# Side-chain recognition between a helical minibinder and acylphosphatase

The starting design is a 92-residue helical minibinder that lies against acylphosphatase, mainly through its second helix. All structures described here, and every gain or loss in binding, are computed estimates rather than measurements.

Target sequence: MTTNNNGQAEERRAKTVRVLIKGRIQGVFYRNWTVENARELGMNGWVRNRRDGSVEALFSGDTQLVDRMVEKCRCGPNGASVTGVQVHPSSETAGDGFQKKPTL

Starting binder sequence: MIDFAKMSEDEIEEVYKEEPELEDHVLDYKDVVNMSKRIVAEGGPDIKKQLRELKKIAKKLLKKVKGDSKYKKILRKHFRSTIKKIKRLIAQ

Co-folded model of the target and the binder:
Amino acid sequence: MTTNNNGQAEERRAKTVRVLIKGRIQGVFYRNWTVENARELGMNGWVRNRRDGSVEALFSGDTQLVDRMVEKCRCGPNGASVTGVQVHPSSETAGDGFQKKPTL
Amino acid sequence: MIDFAKMSEDEIEEVYKEEPELEDHVLDYKDVVNMSKRIVAEGGPDIKKQLRELKKIAKKLLKKVKGDSKYKKILRKHFRSTIKKIKRLIAQ
């Protein structure tokens, strides 16, 4: 009996990533854009400005939708000039919903 | 009068100790001010359209600043003043 032999690939339904976005991205409503798009995709997590000029986010949700959210971050809102997006796996608990966090 | 667009991090931190929820509104206001300056400075083919879009955003953000605190009243005044400046820039 092989009740568990093929369940592995489809069970990666959720993941959590921490994303660091660099470029000309503060001062252009990047956080508000992120909240809107992340909520539309059903993400849990947060977004914040960092004092070094980057934007940091945590995205938790369906693996394919997380990947889609990350790809959207490479463009950002009108007015943004994104030069880099670094993505790191994370075990941080995202909580429920998607919010803005204080600048760090 | 406090100029939220030009406040140092130390000044902002002091205000936020008193009203933690205010930071998000102040950052939104600073984005409005920054974008108005960039649109004018960078120019381009459709300054007035960009300023009209910014005005709509600024009005929505202003509506989110609710409550009777001293800082929120001042912040709403700053929003209204900046929206007037944007209207004048559109009218030029």

At the centre of the site, binder D31 and N34 hydrogen-bond to the backbone of the target loop running from G27 to F29. Binder V32, M35, L54, I57 and L61 gather around target F29. On one flank, binder D24, L27 and D28 meet target R31, with D24 also reaching target K100, while binder E23 bonds to target T103. On the other, binder R38 and E42 face target R24. From the first helix, binder E9 pairs with target R51. This design is the first baseline, and any mutant that improves on the baseline replaces it.

1. Changing E to Y at position 23, D to Y at 24 and L to Y at 27 is predicted to reduce binding. All three lie early in helix 2. Y23 keeps the hydrogen bond to the backbone of target T103 but loses the one to its side chain, which Y27 now reaches. Y24 exchanges salt bridges to target R31 and K100 for packing on K100 and K101 and a backbone bond. The salt bridges of binder E9 and D28 also disappear. Lost charge pairing is a plausible cause, though no single mutation can be blamed.

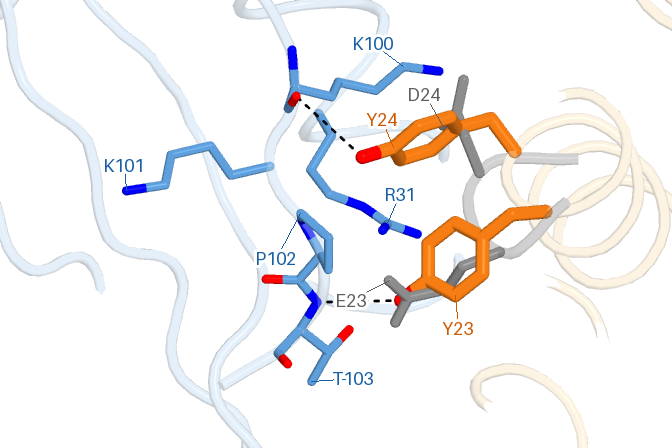
D to Y at 24 and E to Y at 23 beside target R31, K100 and T103, with old side chains gray, new ones orange and target residues blue. Here and below, any dashes link polar atoms that lie close in one sampled model; only those that persist from model to model count as bonds in the text.

2. For R to I at position 38, the computed verdict is strongly stabilizing for binding. The arginine, late in helix 2, bonds to the backbone of target G79 but holds its positive charge close to target R24. Isoleucine rests against R24 without that charge. Relief of repulsion probably outweighs the loss of both the G79 bond and the bridge from binder E9 to target R51. I38 enters the baseline.

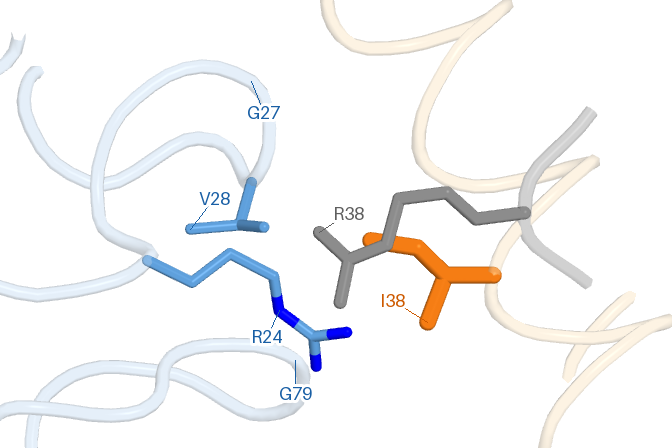
R to I at 38, with target R24 and G79.

3. The mutant with D to E at position 24, D to L at 31 and I to Y at 38 looks like a large step backward in predicted binding. In the baseline, D24 pairs with target R31 and K100, D31 bonds to the backbone of target G27 and F29, and I38 touches target R24. The mutant cannot be placed reliably on the target, so its contacts are unknown. Leucine's side chain cannot form the bonds of D31, which makes it one suspect among the three.

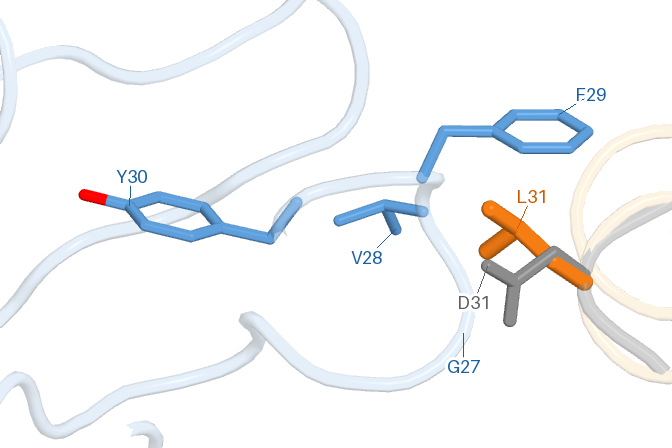
D to L at 31, overlaid on the baseline pose beside target G27 to Y30.

4. Predicted affinity after D to N at position 28 stands above that of the baseline. The amide preserves the hydrogen bond from helix 2 to target N32 and gives up the salt bridge to target R31. A bridge between binder E13 and target R51 goes too, so the contacts do not explain the gain. One possibility is that a neutral residue eases the crowding of negative charge between binder D24 and D31. N28 is carried forward.

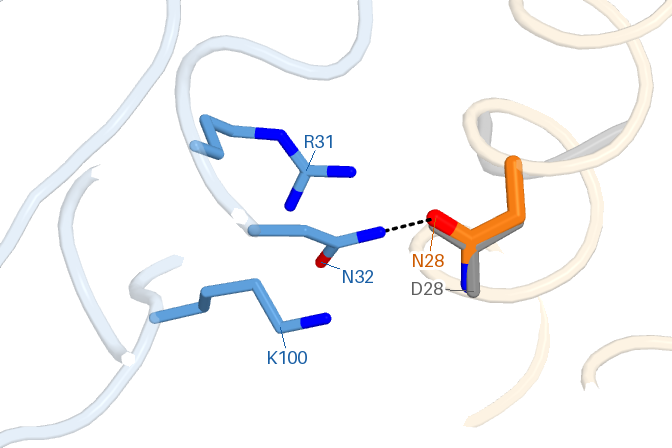
D to N at 28, with target R31, N32 and K100.

5. With E to Q at position 23, the modelled strength of binding shrinks. Glutamate bonds to both the backbone and the side chain of target T103. Glutamine holds only the backbone, although it also leans on target P102. As the two side chains are nearly the same size, the comparison suggests that the carboxylate, a stronger hydrogen-bond acceptor, is what counts.

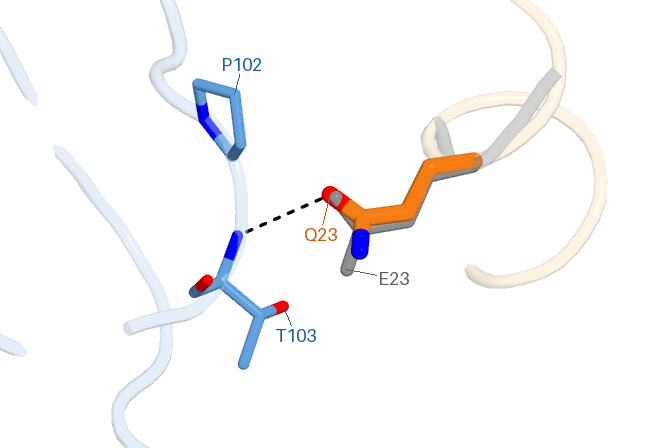
E to Q at 23, with target P102 and T103.

6. Combining E to A at position 23, D to N at 31 and E to Q at 42 is predicted to reduce binding greatly. These mutations remove acids along helix 2 that respectively engage target T103, the G27 to F29 loop and R24. No dependable bound arrangement emerges, and this mutant cannot show how the cost is divided.

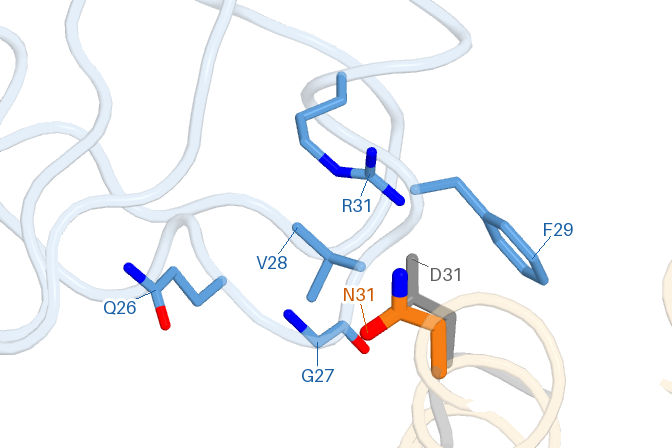
D to N at 31, superimposed on the baseline pose near target G27, F29 and R31.

7. The computed verdict on E to L at position 23 is strongly destabilizing for binding. A leucine side chain cannot replace the glutamate's hydrogen bonds to target T103, and the binder's placement becomes uncertain. Set beside the milder loss with glutamine, this suggests that retaining some hydrogen bonding here is much better than retaining none.

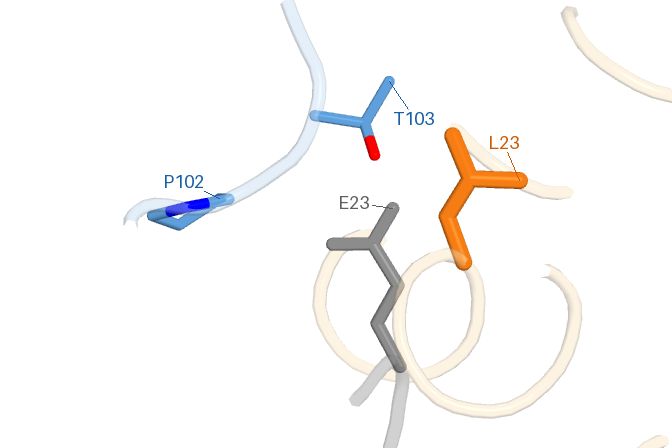
E to L at 23, with target P102 and T103.

8. The mutant with I to L at position 12, V to T at 32 and N to S at 34 looks like an improvement in predicted binding. Position 12, in helix 1, has no lasting target contact in either form. In helix 2, T32 only grazes target F29, where valine packs against it, and the smaller S34 maintains the packing and backbone bond at target G27. Binder E13 regains its salt bridge to target R51. That may contribute, but the credit cannot be assigned to one mutation. All three join the baseline.

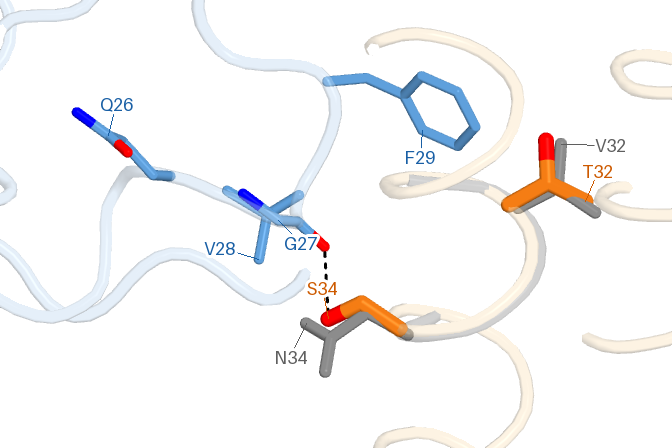
N to S at 34 and V to T at 32, along target Q26 to F29.

9. Predicted affinity after D to N at position 31, now made alone, stands far below that of the baseline. Aspartate nestles against target G27 and F29 and bonds to their backbone, whereas the asparagine mutant has no credible docked position. Since shape hardly changes, the loop probably needs the carboxylate itself, a group well suited to accepting bonds from neighbouring backbone NH groups.

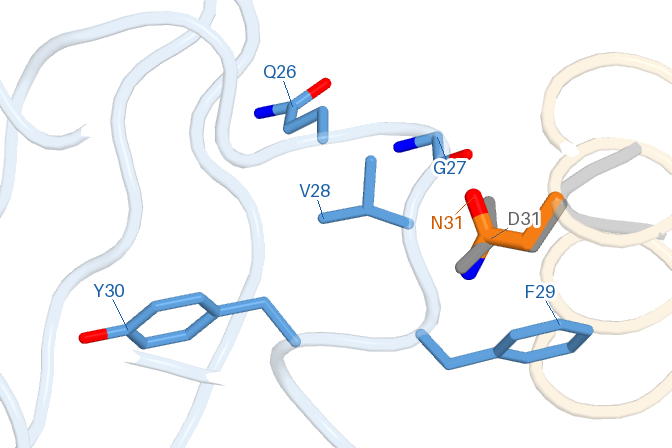
D to N at 31, overlaid on the baseline pose beside target Q26 to Y30.

10. With N to Y at position 28, the expected strength of binding shrinks sharply. Tyrosine lies against target F29 and N32 and bonds to target K100, but the asparagine's hydrogen bond to N32 is gone. The new contacts do not compensate, which suggests that a compact polar group fits here better than a bulky ring.

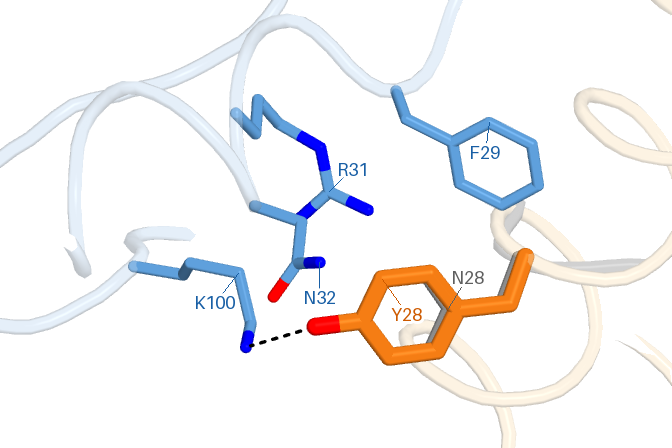
N to Y at 28, with target F29, N32 and K100.

11. Changing D to F at position 24 is predicted to reduce binding. The ring rests on target K100 and K101 but cannot reproduce the aspartate's salt bridges to target R31 and K100. Binder D31 picks up a bridge to R31, apparently without making up the difference. This basic patch seems to reward an opposite charge more than nonpolar cover.

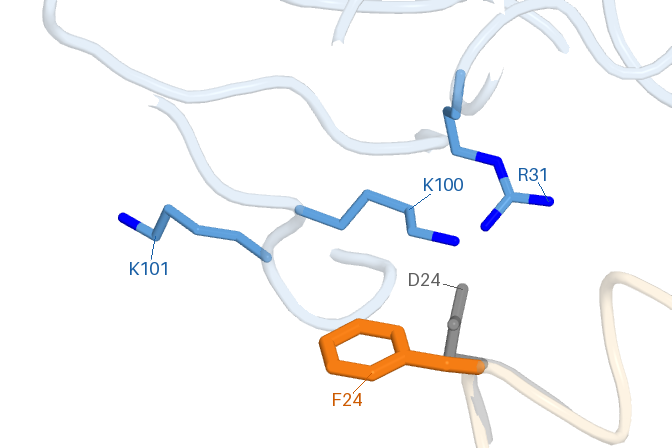
D to F at 24, with target R31, K100 and K101.

12. For D to Y at position 31, the computed verdict is severely destabilizing for binding. A large, neutral ring replaces the short acid that bonds to the backbone of target G27 and F29, and no trustworthy complex results. Bulk may add to the problem, but the asparagine mutant suggests that losing the charge is enough.

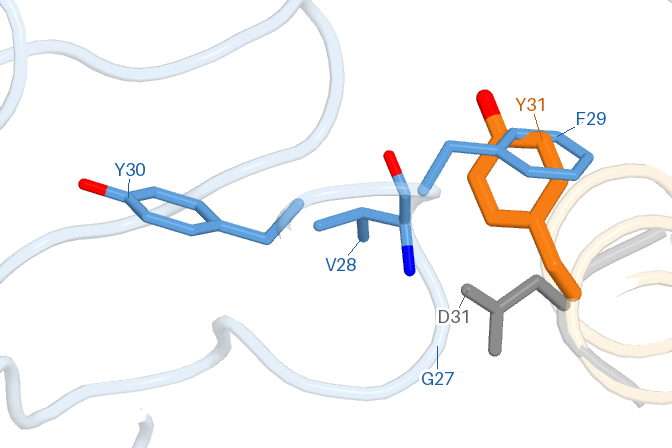
D to Y at 31, laid over the baseline pose beside target G27 to Y30.

13. The mutant with D to S at position 24, L to Q at 27 and H to N at 78 looks like a major setback in predicted binding. It removes the charge that pairs with target R31 and K100, along with the leucine that lies against R31. Binder H78, in helix 4, has no regular contact with the target. The bound geometry is too uncertain to interpret, so the three effects remain unresolved.

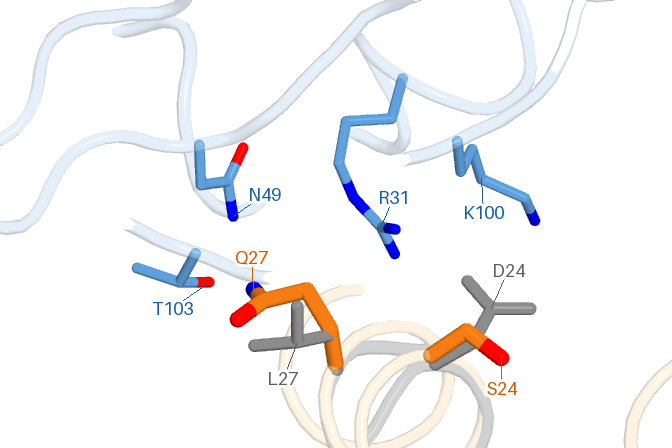
L to Q at 27 and D to S at 24, overlaid on the baseline pose near target R31, N49 and K100.

14. Predicted affinity after L to E at position 27, I to V at 57 and L to M at 61 stands below that of the baseline. E27 stays against target R31, adding a salt bridge to it and a hydrogen bond to target N49, while binder D24 loses its own bridge to R31. The new acid may simply compete for an occupied partner. In helix 3, V57 and M61 still touch target F29, though their altered fit could also matter.

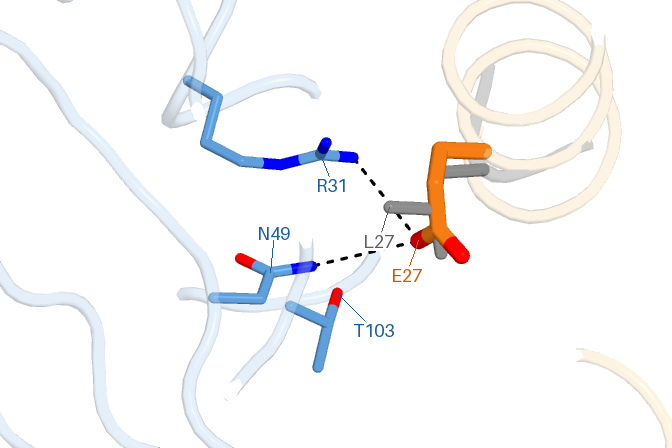
L to E at 27, with target R31, N49 and T103.

15. With E to I at position 9, L to N at 27 and N to D at 28, the modelled strength of binding declines. Neither residue at position 9 makes a persistent target contact in this setting. N27 merely brushes target R31, N49 and T103, where leucine packs against R31. D28 keeps the bond to target N32 but reverses the favorable change of mutant 4. Both looser packing and the restored charge may contribute.

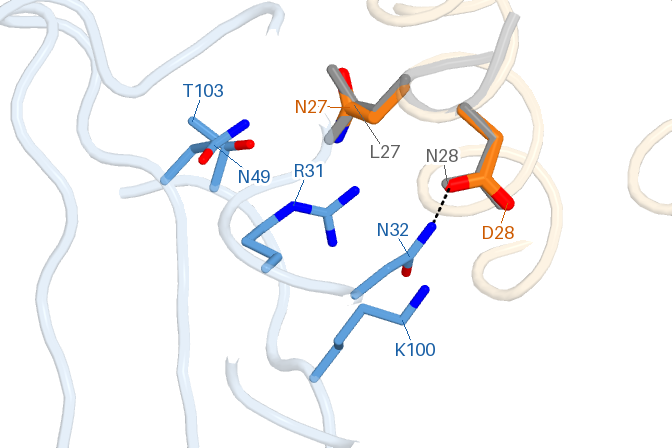
N to D at 28 and L to N at 27, with target R31, N32 and N49.

16. Combining L to D at position 27, D to Q at 31 and S to Q at 34 is predicted to reduce binding greatly. D27 trades packing on target R31 for a salt bridge. Q31 bonds to the backbone of target F29 but no longer to that of G27, while Q34 preserves the serine's contacts with G27. Farther away, binder E13 releases target R51 and binder E23 loses its bonds to target T103. The disturbance is widespread, and the loss of D31 is a likely but unisolated contributor.

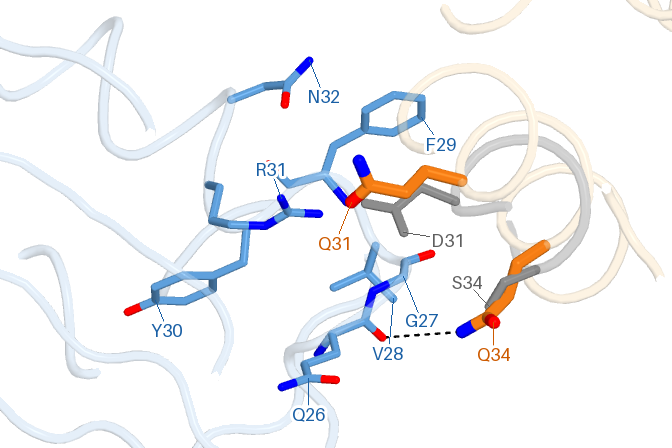
D to Q at 31 and S to Q at 34, along target Q26 to N32.

The best design of the series is mutant 8. It differs from the start by I to L at position 12, D to N at 28, V to T at 32, N to S at 34 and R to I at 38. Its predicted binding is far better than that of the starting design, and its interface is modelled with confidence.

Final binder sequence: MIDFAKMSEDELEEVYKEEPELEDHVLNYKDTVSMSKIIVAEGGPDIKKQLRELKKIAKKLLKKVKGDSKYKKILRKHFRSTIKKIKRLIAQ

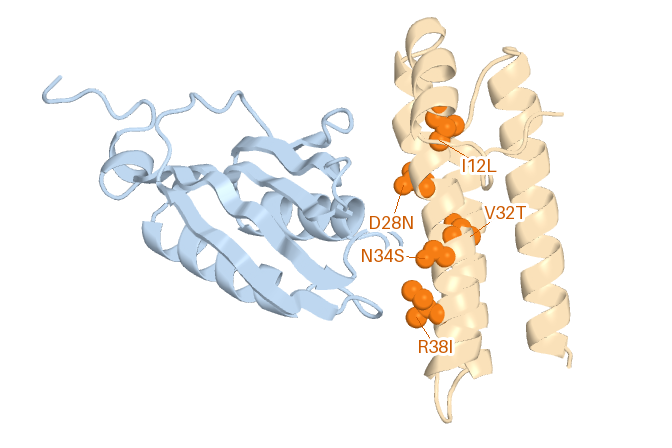
The whole final complex, with the target pale blue, the binder pale orange and the side chains that differ from the start as orange spheres.

Against this target, the predictions favor a helix with precisely placed acids. Binder D31 meets the backbone of target G27 and F29, and every mutant that replaces it fares far worse, even when asparagine is the only change. Binder E23 suits target T103, and binder D24 suits target R31 and K100. Elsewhere the predictions favor neutral residues: asparagine at 28 facing target N32, and isoleucine at 38 against target R24. Leucine at 27 and serine at 34 belong to the best design, although neither position is varied alone. That design also keeps nonpolar M35, L54, I57 and L61 around target F29, with binder E13 and E42 paired to target R51 and R24. The features to avoid are a positive charge at 38, a bulky ring at 28, and the exchange of a carboxylate at 23, 24 or 31 for a neutral side chain.